Side-chain swaps in a minibinder against FlhD

The target was the flagellar transcriptional regulator FlhD from Betaproteobacteria.

Target sequence: MGTNQILDEIREVNLSYLLLAQQMLREDRIAAMYRLGIDEDIADILVKLTNSQLLKMAGSNMLLCRFRFDDSLIAEILTSHKQDRALTQSHAAILMAGLPAEKIS

Starting binder: SPYKYRLEMVDDGVNLRVIVVLDPESREVVGESAAPKDNELGRELAMKMYRLMRRILVFNGLIPESQ

Here is the predicted structure of the unmutated complex.
């Protein structure tokens, strides 16, 4: 129940993020690249995605936009739902996918 | 209180910020995301991020369902 609803909400966030990113790139490409933290290759890909491609990308199990979490909050999420540890770990993994790679590894 | 976190949406003049705050005294921000407030897609993103974060925090017992 909770995992399916969270995955649906991640899809909704990803779609909104991709649409916003496209709009920003079309209005001011250089500013958008700095604000989104992407290079020209990724910017070229994002701006050219069709609606069908956007929907497919949005359906990933990973947050495409960044949500910063302090380690203490991640730890609380990982330990807070003791009856369903697998679901808790799935939620934390989804949230940790938005962290910088050097912090995760 | 059994709940030490609060989920808030804050307008900082440029962005809508979705924040998770340690409550009550420290007000330390321990989770954060933001989207431009003067953009309809940005406002939609902020609302969806708030809902997503609320659902995760409620599911994990970190904030109340009645928030």
């Amino acid at each position: 129940m909770g995992t399916n609803q969270i995955l649906d909400e991640i899809r909704e966030v990803n779609l909104s993020y991709l649409l916003l990113a496209q709009q920003m790139l079309r209005e001011d490409r250089i500013a958008a690249m700095y604000r989104l933290g992407i290079d020209e290759d990724i910017a070229d890909i994002l701006v050219k995605l069709t609606n069908s491609q956007l929907l497919k990308m949005a359906g990933s199990n990973m947050l495409l936009c960044r949500f910063r979490f302090d380690d203490s909050l991640i730890a609380e999420i990982l330990t807070s739902h003791k009856q369903d540890r697998a679901l808790t770990q799935s939620h934390a993994a989804i949230l940790m996918a938005g962290l910088p790679a050097e912090k995760i590894s | 209180s059994p709940y030490k976190y609060r989920l808030e949406m804050v307008d900082d003049g440029v962005n809508l910020r979705v924040i998770v705050v340690l409550d009550p005294e420290s007000r330390e921000v321990v989770g954060e995301s933001a989207a431009p407030k003067d953009n309809e897609l940005g406002r939609e993103l902020a609302m969806k991020m708030y809902r997503l974060m609320r659902r995760i925090l409620v599911f994990n017992g970190l904030i109340p369902e009645s928030q």

All structures here were predicted, and every verdict on binding was computed from their interfaces rather than measured.

The first mutant, compared with the starting binder as the reference, was Met49Trp + Leu52Ala, both in the binder's helix. Met49 lay against target Cys65 and Phe67, and Leu52 against Glu9, Ile10, Val13 and Leu63. The mutant looked like a far worse binder in the prediction. It had no reliable placement, perhaps because one swap crowded this largely greasy patch while the other hollowed it out.

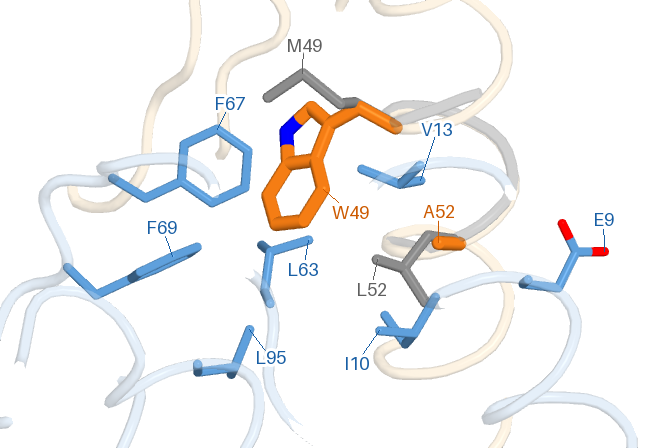
Met49Trp + Leu52Ala near target Val13, Leu63 and Phe67, with old side chains gray, new ones orange and target residues blue. The close-ups each come from a single predicted structure, whose polar contacts are dashed; the description keeps to bonds found in a majority of the models.

In Glu32Lys + Leu52Ile, Leu52 changed along with Glu32, a third-strand residue that paired backbones with target Arg68 and formed a salt bridge to it. The reference was predicted to remain much the better binder. The docking became uncertain. Lysine would repel Arg68, and β-branched isoleucine might fit poorly in leucine's place.

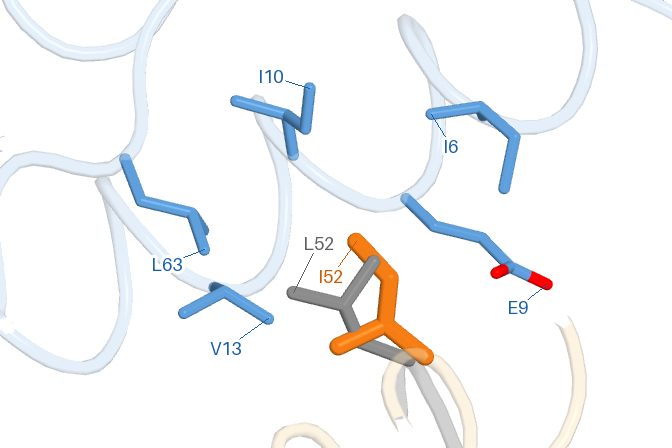
Leu52Ile near target Ile10, Val13 and Leu63.

Next came Val30Asn + Met53Tyr. Val30, on the third strand, rested on target Asp70 and shared a backbone hydrogen bond with it, while helical Met53 touched Phe67, Phe69 and Leu95. The computed call was worse. Asn30 lost the Asp70 pairing, Tyr53 kept the phenylalanines but not Leu95, and binder Asn60 let go of target Ser80. Looser strand pairing plausibly contributed.

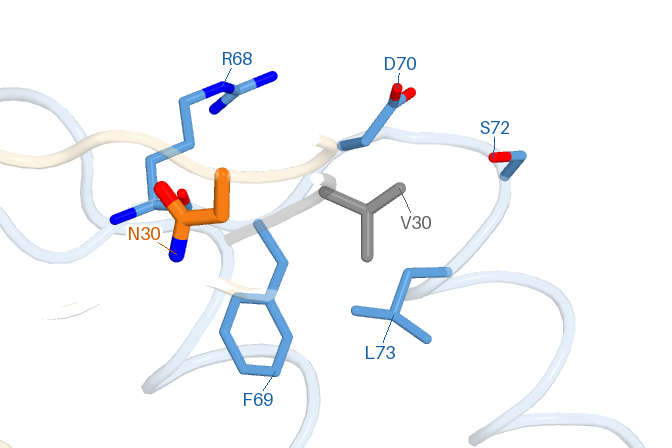
Val30Asn beside target Arg68, Phe69 and Asp70.

Val29Lys + Met53Arg altered the same methionine and a loop valine that only grazed target Arg68 and Asp70. Binding was predicted to weaken sharply. No convincing complex emerged, possibly because arginine brought a charge into the hydrophobic surroundings of Met53.

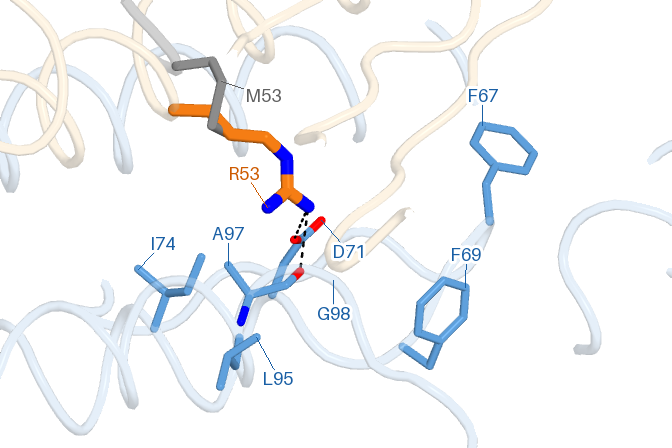
Met53Arg near target Phe67, Phe69 and Leu95.

Leu41Glu + Leu57Ile changed both ends of the helix. Leu41 sat on target Leu19, Leu20 and Gln23, and Leu57 just brushed Leu73. Predicted affinity fell steeply from the reference. The binder found no dependable position. A carboxylate against leucines was the likelier culprit, though neither swap was tried alone.

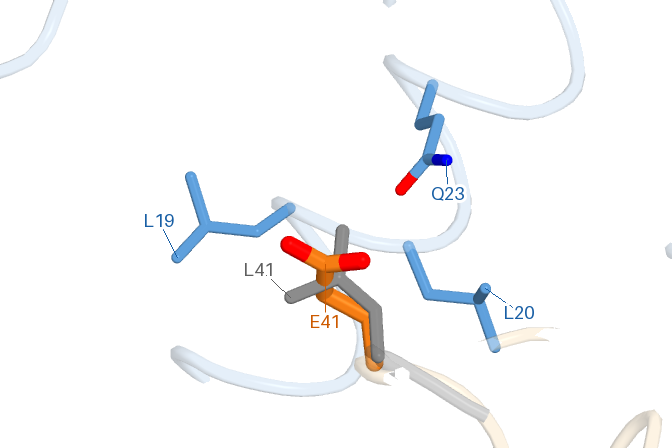
Leu41Glu facing target Leu19, Leu20 and Gln23.

Gly31Asp + Phe59Leu replaced a third-strand glycine lying lightly against target Arg68 and Phe69, and a helical phenylalanine touching Gly2, Leu87 and His91. The modelled association seemed to deteriorate badly. With no trustworthy pose, contacts could not say why, although the paired strand may have lacked room for a side chain at 31.

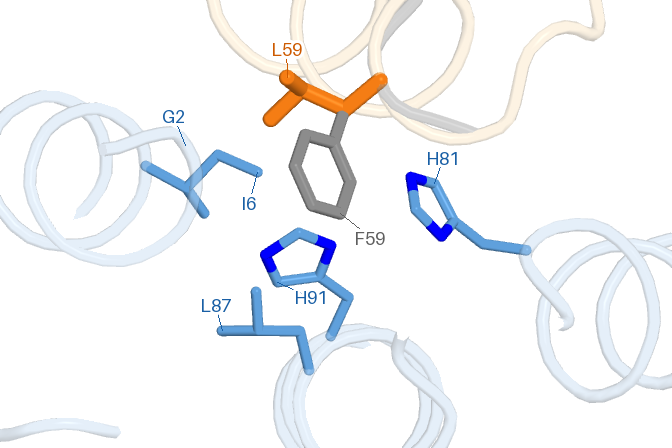
Phe59Leu, laid onto the earlier design's pose, near target Gly2, Leu87 and His91.

Val29Tyr + Met49Glu returned to the loop valine near target Arg68 and the methionine on Cys65 and Phe67. This mutant looked like a much poorer binder in the model. Its placement was unresolved, and the cost of burying glutamate against Phe67 was a reasonable suspect.

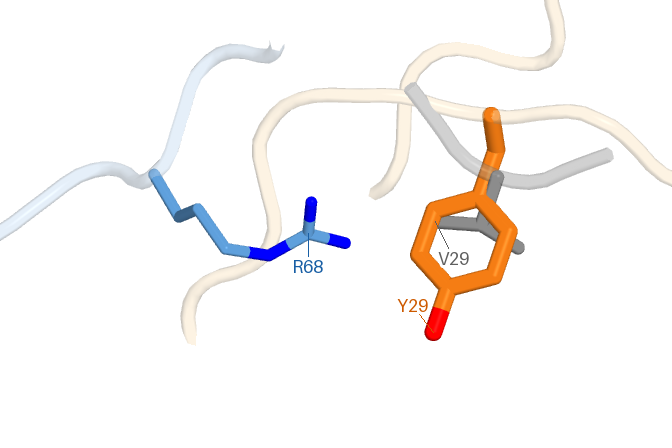
Val29Tyr, laid onto the earlier design's pose, beside target Arg68.

Asn15Asp + Asn60Glu introduced acids at separate sites. Asn15, on the second strand, scarcely reached target Arg35, and Asn60, at the end of the helix, hydrogen-bonded to Ser80. The mutant was predicted to outperform the reference, and replaced it. Asp15 formed a salt bridge with Arg35, while the longer Glu60 lay against Ile77 and hydrogen-bonded to Thr88 and His91. Either gain may have outweighed the loss of binder Arg51's salt bridge to target Glu9.

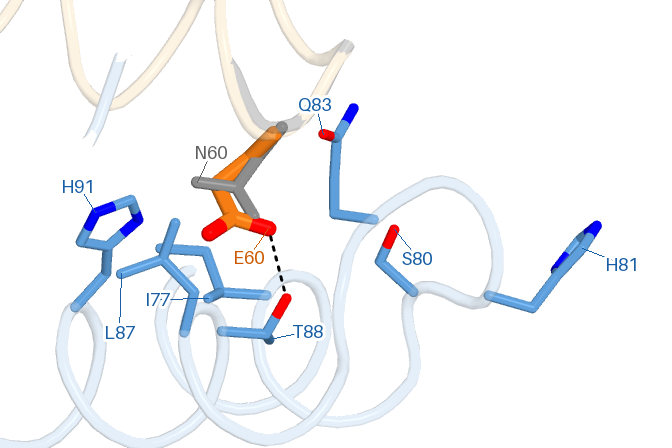
Asn60Glu among target Ile77, Ser80, Thr88 and His91.

On that background came Tyr5Ala + Val30Ile. Tyr5, on the first strand, covered target Leu73 and hydrogen-bonded to Glu76, and Val30 touched Asp70 and Leu73. The predicted verdict was worse. Ile30 preserved valine's contacts, backbone bond included, but Ala5 made no lasting contact and binder Lys4 lost its salt bridge to Glu76. That pointed toward the missing tyrosine.

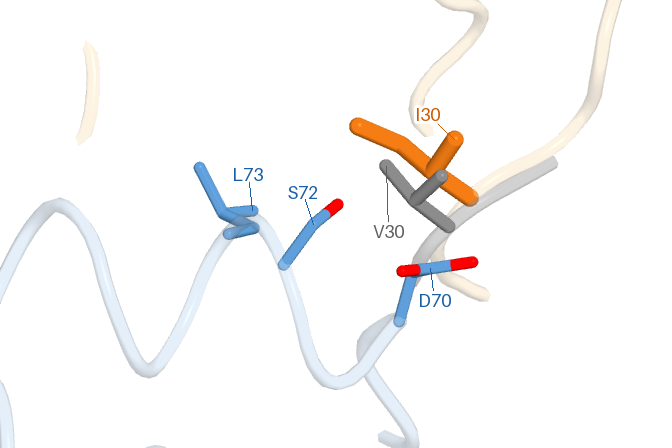
Val30Ile near target Asp70 and Leu73.

Leu52Ala + Glu60Val shortened the leucine on target Glu9, Ile10, Val13 and Leu63, and the glutamate bonded to Thr88 and His91. Binding was expected to weaken. Ala52 retained only Glu9, and Val60 touched Ile77 and made a backbone hydrogen bond to Ser80 but gave up Thr88 and His91. Lost packing and lost polar bonds probably both mattered. The complex survived, so alanine at 52 did not always prevent docking.

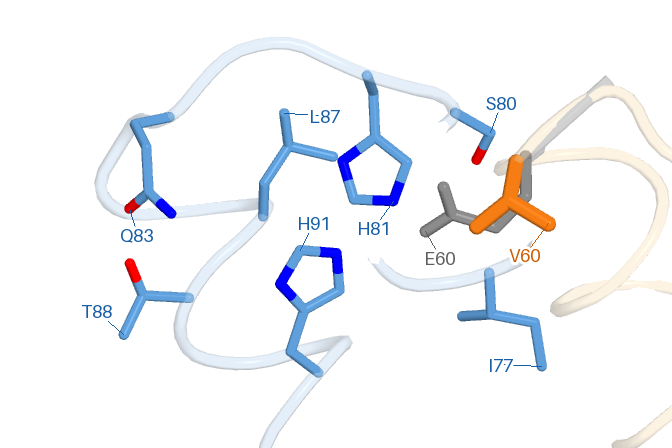
Glu60Val near target Ile77, Ser80, Thr88 and His91.

Glu32Phe + Gly42Tyr put rings in place of the glutamate paired with target Arg68 and a helical glycine that skimmed Leu20. Computed affinity dropped far below the reference. No credible pose remained. As with lysine, phenylalanine at 32 could not form the salt bridge, and tyrosine may have been too bulky at 42.

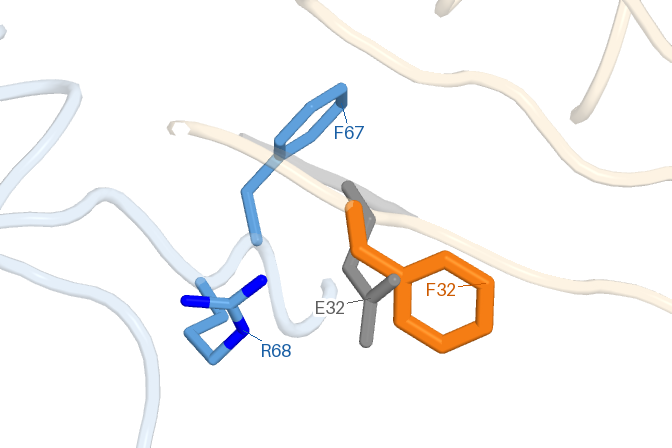
Glu32Phe, laid onto the earlier design's pose, beside target Phe67 and Arg68.

In Glu28Lys + Phe59Trp, the loop residue Glu28 had sat near the like charge of target Asp70, and Phe59 against Leu87 and His91. The modelled association seemed to improve, and this became the reference. Lys28 hardly touched Asp70, suggesting relief of repulsion more than a new bond. Trp59 spread farther, onto Thr3, Ile6 and Ser90, and binder Arg51 regained its bridge to Glu9. The credit could not be divided between the swaps.

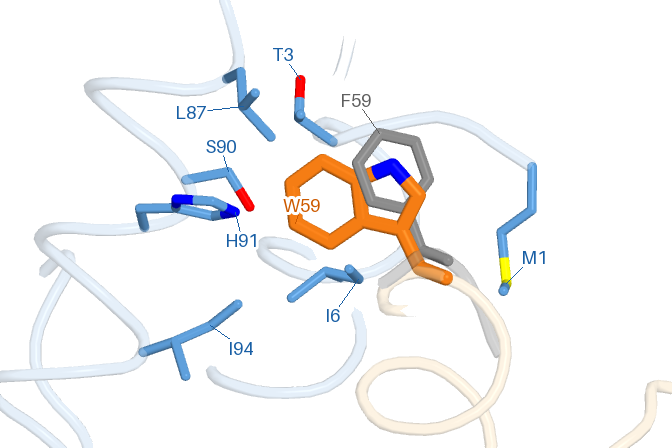
Phe59Trp among target Thr3, Ile6, Leu87, Ser90 and His91.

Asp15Gln + Pro36Gln changed the aspartate bridged to target Arg35 and a third-strand proline resting on Leu20 and Arg35. The mutant looked like a far weaker binder in the prediction. Gln15 only grazed Arg35, Gln36 only grazed Leu20, and binder Val20 and Val30 came away from Leu73. Losing both charge pairing and compact packing around Arg35 probably loosened the sheet's hold.

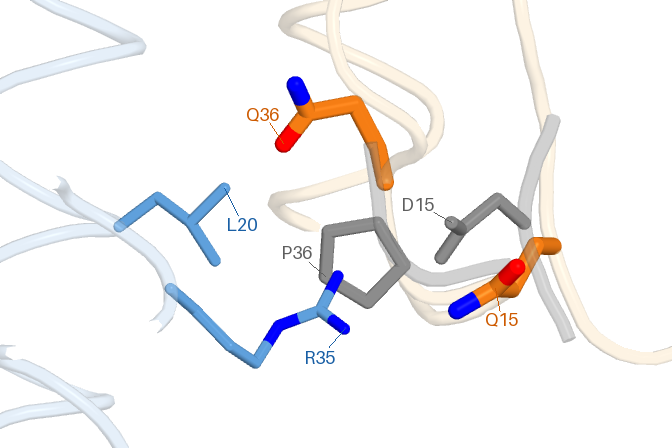
Asp15Gln + Pro36Gln near target Leu20 and Arg35.

Asp15Pro + Met53Tyr altered that aspartate again, along with the methionine on target Phe67. The reference was expected to stay far ahead. The binder could not be placed with confidence. Tyr53 had docked in an earlier mutant, so suspicion fell on proline, which would remove the salt bridge and could distort the strand.

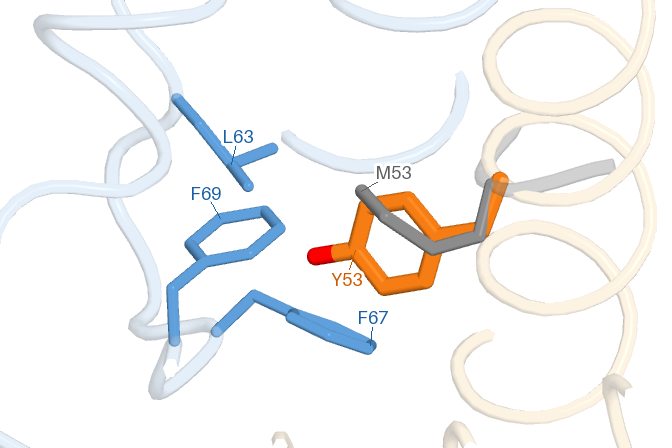
Met53Tyr, laid onto the earlier design's pose, near target Leu63, Phe67 and Phe69.

Ser33Phe + Glu40Lys changed a third-strand serine touching target Phe67 and a helical glutamate with no persistent target contact. The computed call was better, and both swaps were carried forward. Phe33 covered Cys65 as well as Phe67, while Lys40 stayed clear of the target. Fuller hydrophobic packing was the natural explanation, though a longer-range charge effect could not be excluded.

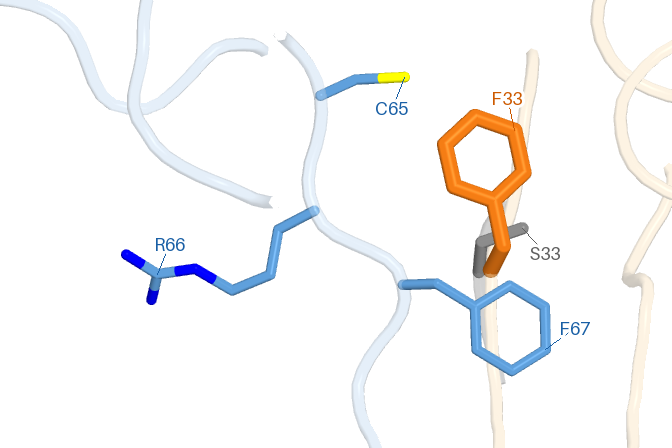
Ser33Phe against target Cys65 and Phe67.

Val20Ile + Trp59Glu changed a second-strand valine on target Phe67 and Leu73, and the tryptophan, which now lay on Gly2 and Leu87. Binding was predicted to stay about the same, and the reference stood. Ile20 added Phe69, and Glu59 traded the tryptophan's packing for contact and a hydrogen bond with His91. Gains and losses may have cancelled, but a ring at 59 did not appear essential.

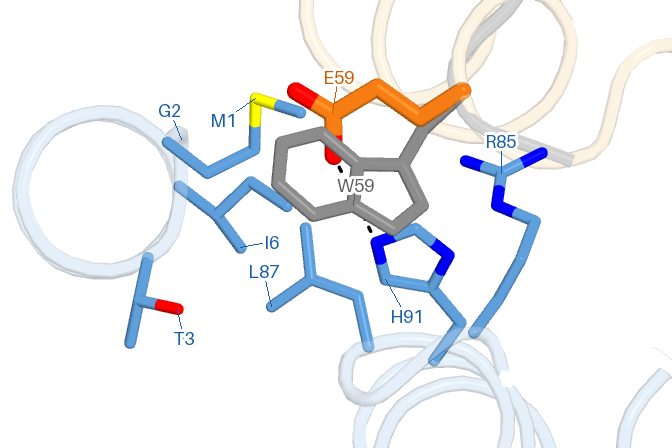
Trp59Glu near target Gly2, Leu87 and His91.

The best design carried Asn15Asp + Glu28Lys + Ser33Phe + Glu40Lys + Phe59Trp + Asn60Glu. It had a confidently modelled interface and was predicted to bind far better than the start.

Final binder: SPYKYRLEMVDDGVDLRVIVVLDPESRKVVGEFAAPKDNKLGRELAMKMYRLMRRILVWEGLIPESQ

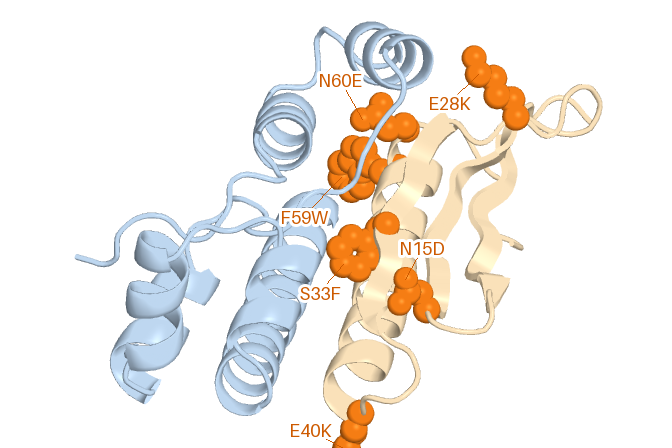
The final complex, with the target pale blue, the binder pale orange and side chains that differ from the start as orange spheres.

Since the swaps came in pairs, preferences at single positions remained inferences. The predictions favored a hydrophobic core, with binder Val20, Phe33, Met49 and Met53 around target Phe67, and Leu41, Leu45 and Leu52 along the target helix from Ile10 to Leu20. They also favored backbone pairing of binder positions 30 and 32 with target Asp70 and Arg68, with valine at 30, and retention of Pro36 on Leu20 and Tyr5 on Leu73 and Glu76.

Around that core, they favored complementary polar groups: acids at binder 15 and 32 for target Arg35 and Arg68, glutamate at 60 for Ser80 and His91, and lysine over glutamate at 28, near Asp70. Binder Lys4, Lys48, Arg51 and Arg55 met target Glu76, Glu12 and Glu9, but were never varied. Position 59 accommodated tryptophan or, alongside Ile20, glutamate. The changes to avoid, on these predictions, were charges at 41, 49 or 53, larger rings at 49 or 53, smaller or β-branched residues at 52, loss of the acids facing the arginines, and possibly added bulk at Gly31 and Gly42.